# Editing an antibody Fv against an HTH iclR-type domain

The target was an HTH iclR-type domain-containing protein from Myxococcaceae.

Target sequence: MLELVEQYRPLIIEALTKATPQGLTVKELCAALGAGEQVLRRCLAALVLAGIIREAARYTPGARGAVPRAYSLTDANREGEP

Starting Fv, with its heavy chain (HC) and light chain (LC) each numbered sequentially: VH: QVQLQESGPGLVKPSETLSLTCTVSGFTVEWYNWHWVRQAPGKGLEWLGVILEIGMTRYNTPFTSRLTISVDTSKNQFSLKLSSVTAADTAVYYCARDERGYLDHWGQGTLVTVSS VL: EIVLTQSPDFQSVTPKEKVTITCRASQSVDKNLHWYQQKPDQSPKLLIKHASTLHSGIPSRFSGSGSGTDFTLTINSLEAEDAATYYCQQGFGFIWTFGQGTKLEIK

Predicted complex (target, then binder):
């Protein structure tokens, strides 16, 4: 699993960079990266724990029911990018 | 309705570059991920690589130094270049569209023979 | 690299019989295992996605099961048009792989 996290990391970062500041849900990332949901959730969890990305509810005005969870780059990661 | 069609030379000389194009209709090429898969005569399917909608590529390990996959959005096409070919690269080449871990649309395939 | 090993390599079968083809992965691929049918001189066609989900337009006599490392494709009452080569494919790893194929012929 660690090897997969490192292989997917640059792809995840690129997708999230293009989706800044709104971020992407797991479903959106699966489509963009051609990845299965189970493997991608494991990679995303590892990157959240590493502080590279964060997970948060993505608010949609007027929406009801379950709020989708989206991923975005952390401010610390963006500042430390070089 | 999605349609994919491979095109390119059927004969390539050893040491030269194999170049193929997949023309996509029914979908906009920059909205999906696109794969190349090949099949040597009498053999099984071999995954070569993918170009992602985000512009990045993944290549199968034996091909990392020889394979380039690219997109031409103005022609709604994506392409494959495989450098330094040998007889072992003789195969039917397929282009295909990615859905979350599987290939739901395939081209008809084109045979490329590497021979002097 | 995740190696997929199919069994059997070849099977000669009688119409109306139940046929079982297996695919074993060298490490867990969860449910990211898919099945394709390839008839002579044709492109592969997707049959089963995510181990057990029948792809649109595929006859219900086809089914799939499994998770992790052990997967099965079943044809319940084989028809003559099912003579083909069948491949499993995993999309779990960073590098995708296919099984070596299982050829079915009609007796």
């Amino acid at each position: 699993m660690l090897e997969l996290v490192e292989q997917y990391r640059p792809l995840i970062i690129e997708a999230l960079t293009k989706a800044t500041p709104q971020g992407l849900t797991v479903k959106e990332l699966c489509a963009a990266l051609g990845a299965g949901e189970q493997v991608l959730r494991r990679c995303l969890a590892a990157l959240v724990l590493a502080g590279i990305i964060r997970e948060a509810a993505r608010y949609t005005p007027g929406a009801r029911g379950a709020v989708p969870r989206a991923y975005s780059l952390t401010d610390a990661n963006r500042e430390g990018e070089p | 309705q999605v349609q994919l069609q491979e095109s390119g030379p059927g004969l390539v000389k050893p040491s030269e570059t194999l170049s193929l194009t997949c023309t996509v209709s029914g979908f906009t090429v920059e909205w999906y991920n696109w794969h190349w898969v090949r099949q040597a005569p009498g053999k099984g399917l071999e995954w070569l690589g993918v170009i992602l909608e985000i512009g990045m590529t993944r290549y199968n390990t034996p091909f990392t130094s020889r394979l380039t996959i690219s997109v031409d959005t103005s022609k709604n096409q994506f392409s494959l270049k495989l450098s330094s070919v040998t007889a072992a690269d003789t195969a039917v080449y397929y282009c295909a569209r990615d859905e979350r871990g599987y290939l739901d649309h395939w081209g008809q395939g084109t045979l490329v023979t590497v021979s002097s | 690299e995740i190696v997929l090993t199919q069994s059997p390599d070849f099977q000669s079968v009688t119409p109306k019989e139940k046929v079982t083809i297996t695919c074993r992965a060298s490490q867990s691929v969860d449910k990211n295992l898919h099945w394709y049918q390839q008839k002579p001189d044709q492109s592969p066609k997707l049959l089963i996605k995510h181990a057990s989900t029948l792809h649109s337009g595929i006859p219900s006599r086809f089914s799939g099961s499994g998770s992790g490392t052990d997967f099965t494709l079943t044809i319940n009452s084989l028809e003559a048009e099912d003579a083909a080569t069948y491949y499993c494919q995993q999309g779990f790893g960073f590098i995708w792989t296919f099984g070596q194929g299982t050829k079915l012929e009609i007796k």

Every structure and every effect on binding that I describe was computed, and none was measured.

## The heavy-chain loops and CDR-L1

When HC R58L and HC D98E were introduced into the starting design, predicted binding was weakened. HC R58, in CDR-H2, had rested against target L11 and hydrogen-bonded to the backbone of target L33, while HC D98, in CDR-H3, had sat against target G34. Leucine's side chain cannot make that bond, and glutamate needs more room than aspartate. But the variant gave no reliable pose, and either edit could have been responsible. The start remained the running best.

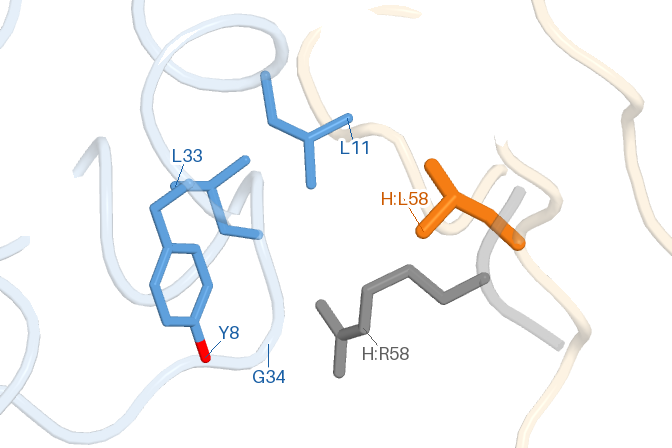
HC R58L near target Y8, L11, L33 and G34, with the old side chain in gray, the new one in orange and the target's residues in blue. These views use one predicted model apiece and draw its polar contacts as dashes; some don't hold up in repeat predictions, and the text doesn't count them.

With LC K31D in place, modelled binding was stronger than for the running best. The lysine, in CDR-L1, had only grazed target Q38, whereas the aspartate hydrogen-bonded to it. A carboxylate is a natural acceptor for a glutamine amide, and that gain apparently outweighed the loss of a hydrogen bond from HC N33 to the backbone of target A32. The edit was carried forward.

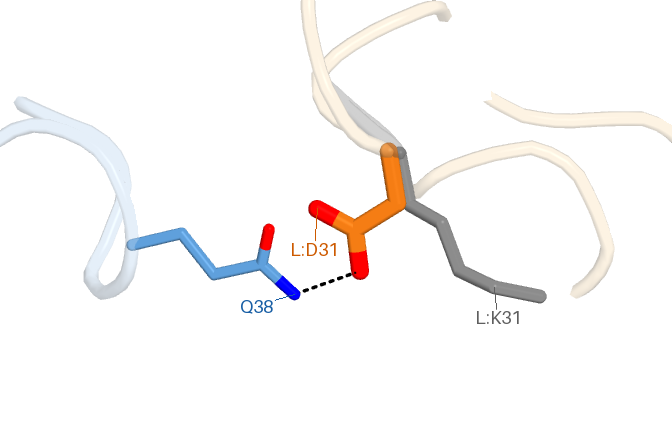
LC K31D beside target Q38.

The LC D31M variant was predicted to bind the target worse. It could not be placed with confidence, but consider what it gave up: methionine has no carboxylate to offer target Q38. That was the likely cost, and the aspartate stayed.

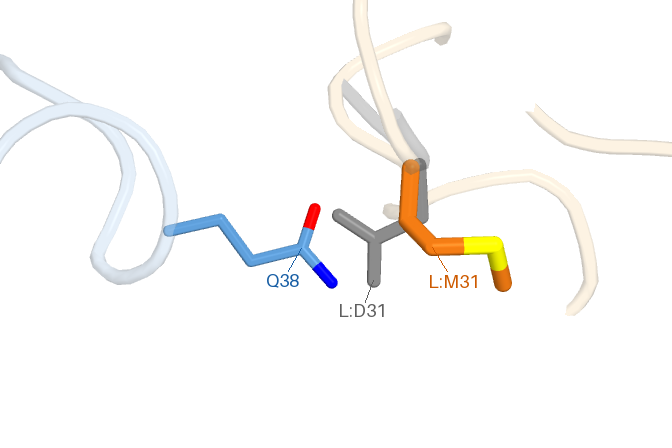
LC D31M beside target Q38.

Applied together, HC R100S and LC D31I were predicted to be detrimental to binding. HC R100, in CDR-H3, had leaned on target C30, which a short serine might not reach, and isoleucine could not replace the bond from LC D31 to target Q38. With no trustworthy pose and both edits made at once, I cannot divide the loss between them. Neither was kept.

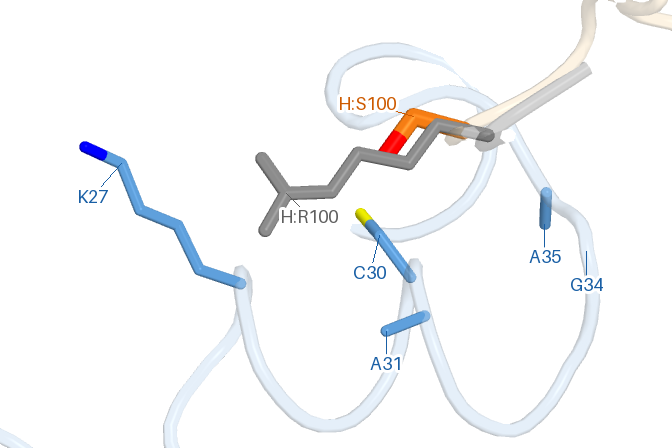
HC R100S with target K27, C30, A31, G34 and A35.

Benchmarked against the running best, the HC L52F variant ranked lower for predicted binding. This CDR-H2 leucine had nestled against target L11 and L33. Phenylalanine is hydrophobic too, so the trouble may have been the size and rigidity of its ring, although the pose was too uncertain to confirm that. Leucine remained.

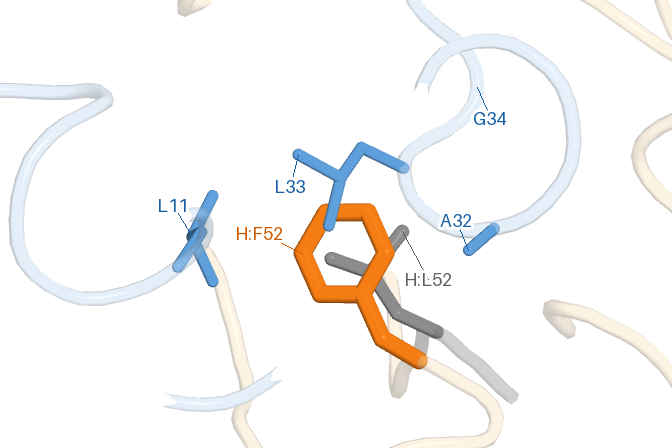
HC L52F with target L11, A32, L33 and G34.

## Around the target's G34 loop and its neighbouring helices

When LC N32M was introduced into CDR-L1, computed binding was left essentially unchanged. The asparagine had brushed target G36, Q38 and V39. Methionine settled against target G36, and HC N33 regained its bond to the backbone of target A32. Notice that the contacts looked better without the ranking following them. The edit was not carried forward.

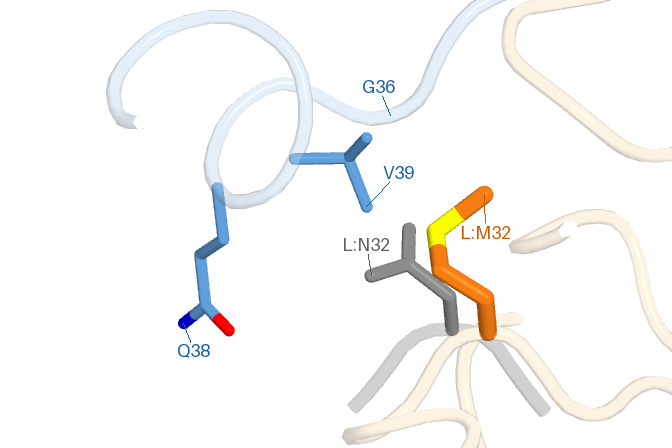
LC N32M with target G36, Q38 and V39.

With HC N33H in place, predicted binding was far weaker than for the running best. This CDR-H1 asparagine had hydrogen-bonded to the backbone of target A31, near the end of a helix. A backbone partner has little freedom to adjust, so the bulkier histidine may have been unable to meet it at a suitable distance and angle. No dependable pose emerged, and the asparagine stayed.

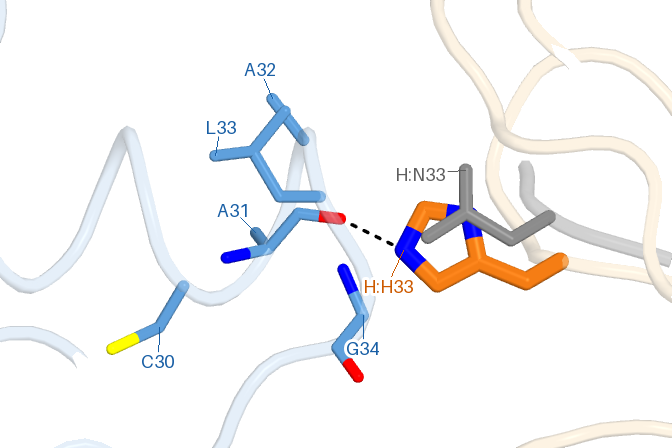
HC N33H with the target stretch from C30 to G34.

The variant combining HC W31D and HC D98N was predicted to bind the target better. HC position 31, in CDR-H1, made no lasting target contact as either residue. HC D98 had only skimmed target G34 in the running best, whereas the asparagine packed against it; meanwhile, HC E53 lost a hydrogen bond to the backbone of target A32. A neutral amide may suit exposed backbone carbonyls better than a negative charge does, but neither edit was tested alone. Both were carried forward.

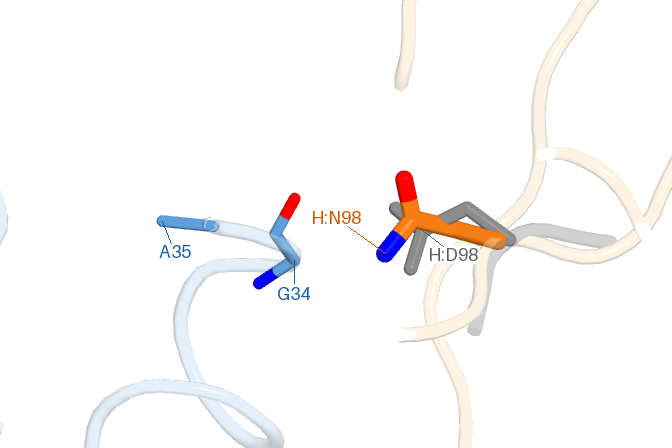
HC D98N beside target G34 and A35.

Applied to this new running best, HC E30K was predicted to be neutral for binding. Neither glutamate nor lysine held on to the target from this CDR-H1 position, which probably explains why reversing the charge mattered so little. HC R58 lost its bond to the backbone of target L33 at no evident cost. The edit was left behind.

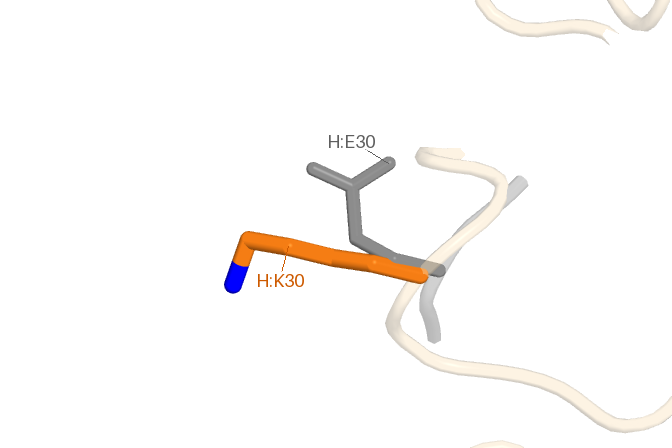
HC E30K, with no target residue close enough to be drawn.

Compared with the running best, the variant carrying HC I54M and LC W96H ranked far lower for predicted binding. HC I54, in CDR-H2, had lain against target E14, A15 and L33, while LC W96, in CDR-L3, had scarcely reached target G34. Flexible methionine may have fitted less snugly than branched isoleucine, or the large tryptophan may have been supporting the neighbouring loops. The complex was too uncertain to tell us, and both edits were dropped.

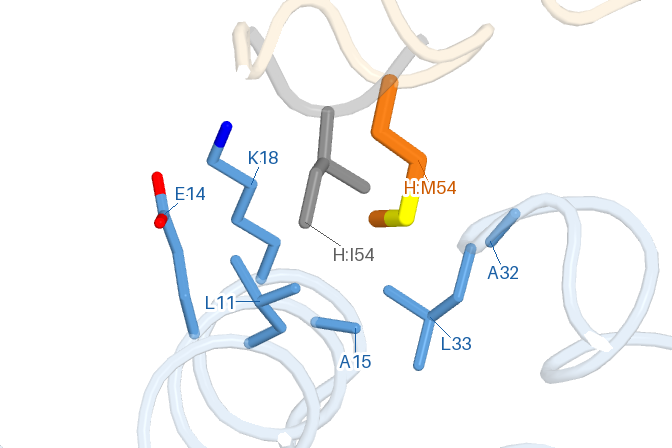
HC I54M with target L11, E14, A15, K18, A32 and L33.

When HC N33A was introduced, modelled binding was weakened. The hydrogen bond to the backbone of target A31 disappeared, and alanine made no steady contact in its place. Recall that histidine had cost more, on an earlier running best. My reading is that losing the bond hurt, and adding bulk hurt further. Asparagine was retained.

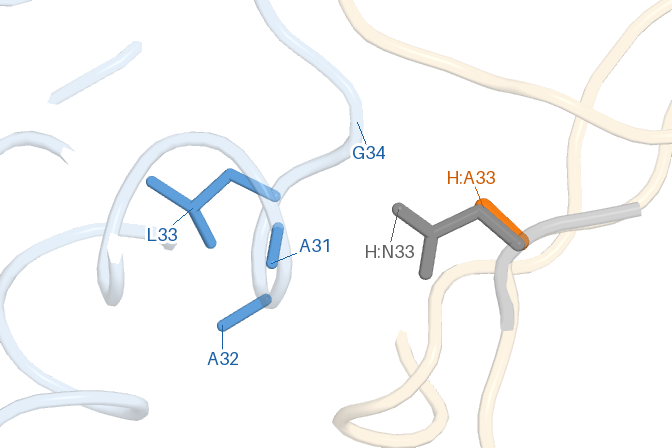
HC N33A with target A31, A32, L33 and G34.

## CDR-H3, CDR-L3 and their neighbours

With HC R100Y in place, predicted binding was about the same as for the running best. Here the arginine had made only glancing contact with target A35 and G36. Tyrosine packed against target C30, while HC R58 lost its bond to the backbone of target L33. So a positive charge at HC position 100 seemed dispensable, at least with another large side chain there. The running best did not change.

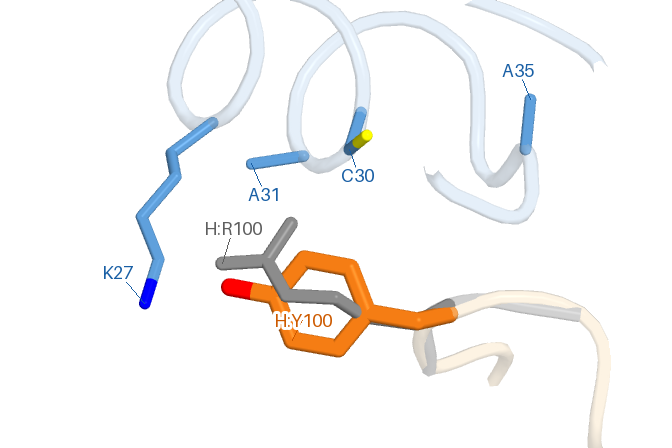
HC R100Y with target K27, C30, A31 and A35.

The LC I95P variant was predicted to bind the target far better. Neither isoleucine nor proline made steady target contact from this CDR-L3 position, so direct contacts could not explain it. Elsewhere, though, HC N33 regained its bond to the backbone of target A32, HC G101 formed a backbone-to-backbone hydrogen bond with target G34, and HC R58 switched its bond from the backbone of target L33 to that of target Q7.

Proline restricts the backbone and commonly occupies this position in kappa light chains. It may have held CDR-L3 in a shape that seated both chains better. The edit was carried forward.

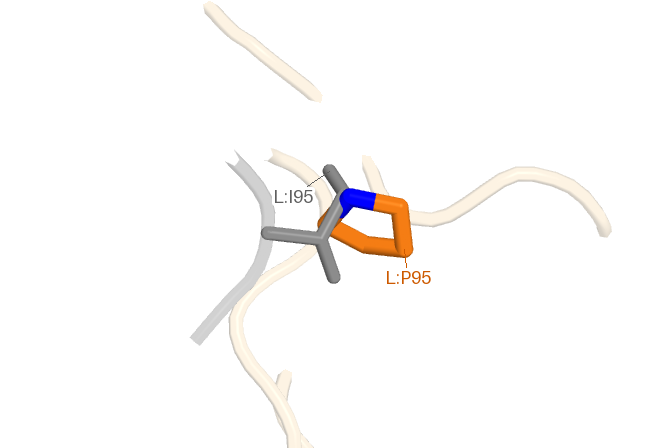
LC I95P, with no target residue near enough to be shown.

Applied to this binder, LC F92V was predicted to be neutral for binding. The phenylalanine, in CDR-L3, had covered target L4 and V39 while its backbone hydrogen-bonded to target Y8. Valine kept that bond and the contact with target V39, but no longer reached target L4. HC I54 also came away from target L33, and HC R58 lost its bond to target Q7. Those contacts were apparently expendable, but with no gain, phenylalanine stayed.

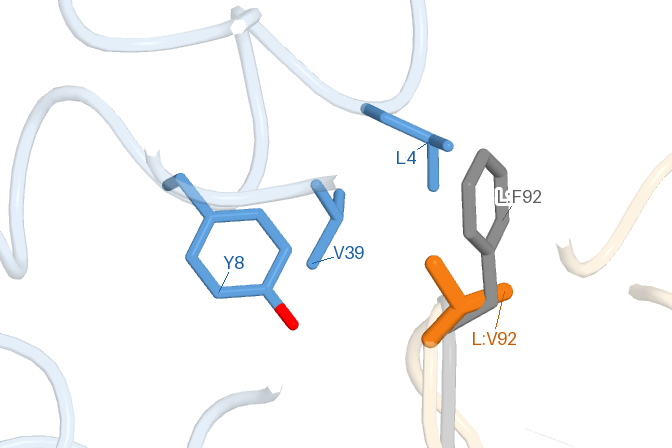
LC F92V with target L4, Y8 and V39.

Benchmarked against the running best, the variant with HC N33H and HC R100M ranked far lower for computed binding. HC N33 had bonded to the backbone of target A31 and A32; histidine instead pressed against target A32, L33 and G34 and bonded to that glycine's backbone. HC R100 had spanned target C30, A31 and A35, of which methionine kept only the cysteine. HC E53 also lost its packing against target A32, and HC I54 against target A15.

Histidine alone had been very costly earlier, so it was the likelier cause, though methionine may have contributed. Neither edit was kept.

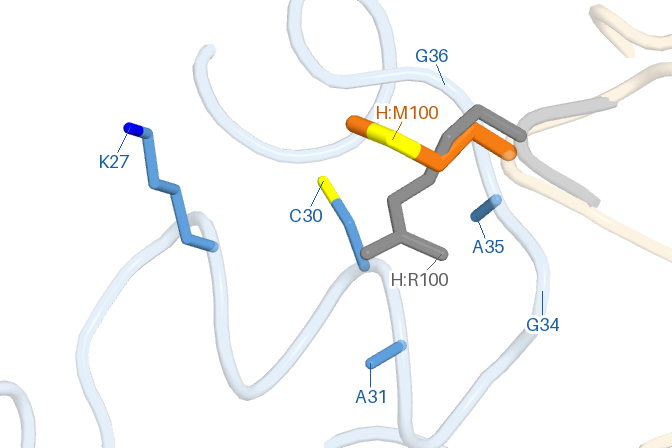
HC R100M with target K27, C30, A31, G34, A35 and G36.

## The whole interface

The best design of the series carried HC W31D, HC D98N, LC K31D and LC I95P. It ranked far above the start for predicted binding, and its interface was modelled with confidence.

Its sequence: VH: QVQLQESGPGLVKPSETLSLTCTVSGFTVEDYNWHWVRQAPGKGLEWLGVILEIGMTRYNTPFTSRLTISVDTSKNQFSLKLSSVTAADTAVYYCARNERGYLDHWGQGTLVTVSS VL: EIVLTQSPDFQSVTPKEKVTITCRASQSVDDNLHWYQQKPDQSPKLLIKHASTLHSGIPSRFSGSGSGTDFTLTINSLEAEDAATYYCQQGFGFPWTFGQGTKLEIK

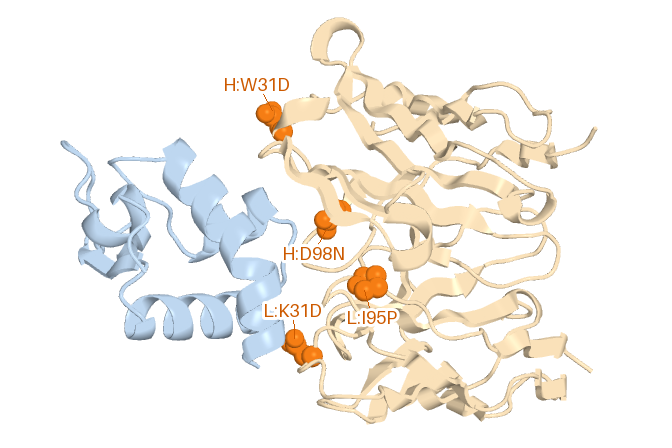
The whole final complex, with the target in pale blue, the binder in pale orange and the side chains that differ from the start as orange spheres.

So what did this target want from a binder? Along the target backbone from A31 to G34, the predictions favored compact, neutral hydrogen-bonding partners. Asparagine at HC 33 had the clearest support. It was joined by the backbone of HC G101 and by HC N98, whose benefit was seen only together with HC W31D.

Around target L11 and L33, the models favored hydrophobic packing, supplied by HC L52, I54 and M56 and by LC F94, with HC R58 adding a bond to the target backbone. Of these, only HC L52 was edited alone. Near target Q38 and R42, they favored acidic side chains: LC D31 bonded to the glutamine, and the unedited LC D30 formed a salt bridge with the arginine. Behind the contacts, they strongly favored proline at LC 95, while HC 30, HC 100, LC 32 and LC 92 each tolerated a substitution.

What should you avoid? The predictions argued against histidine or alanine at HC 33, phenylalanine at HC 52, and lysine or methionine at LC 31. They also disfavored HC R58L with HC D98E, HC R100S with LC D31I, and especially HC I54M with LC W96H, though those edits were judged only as pairs.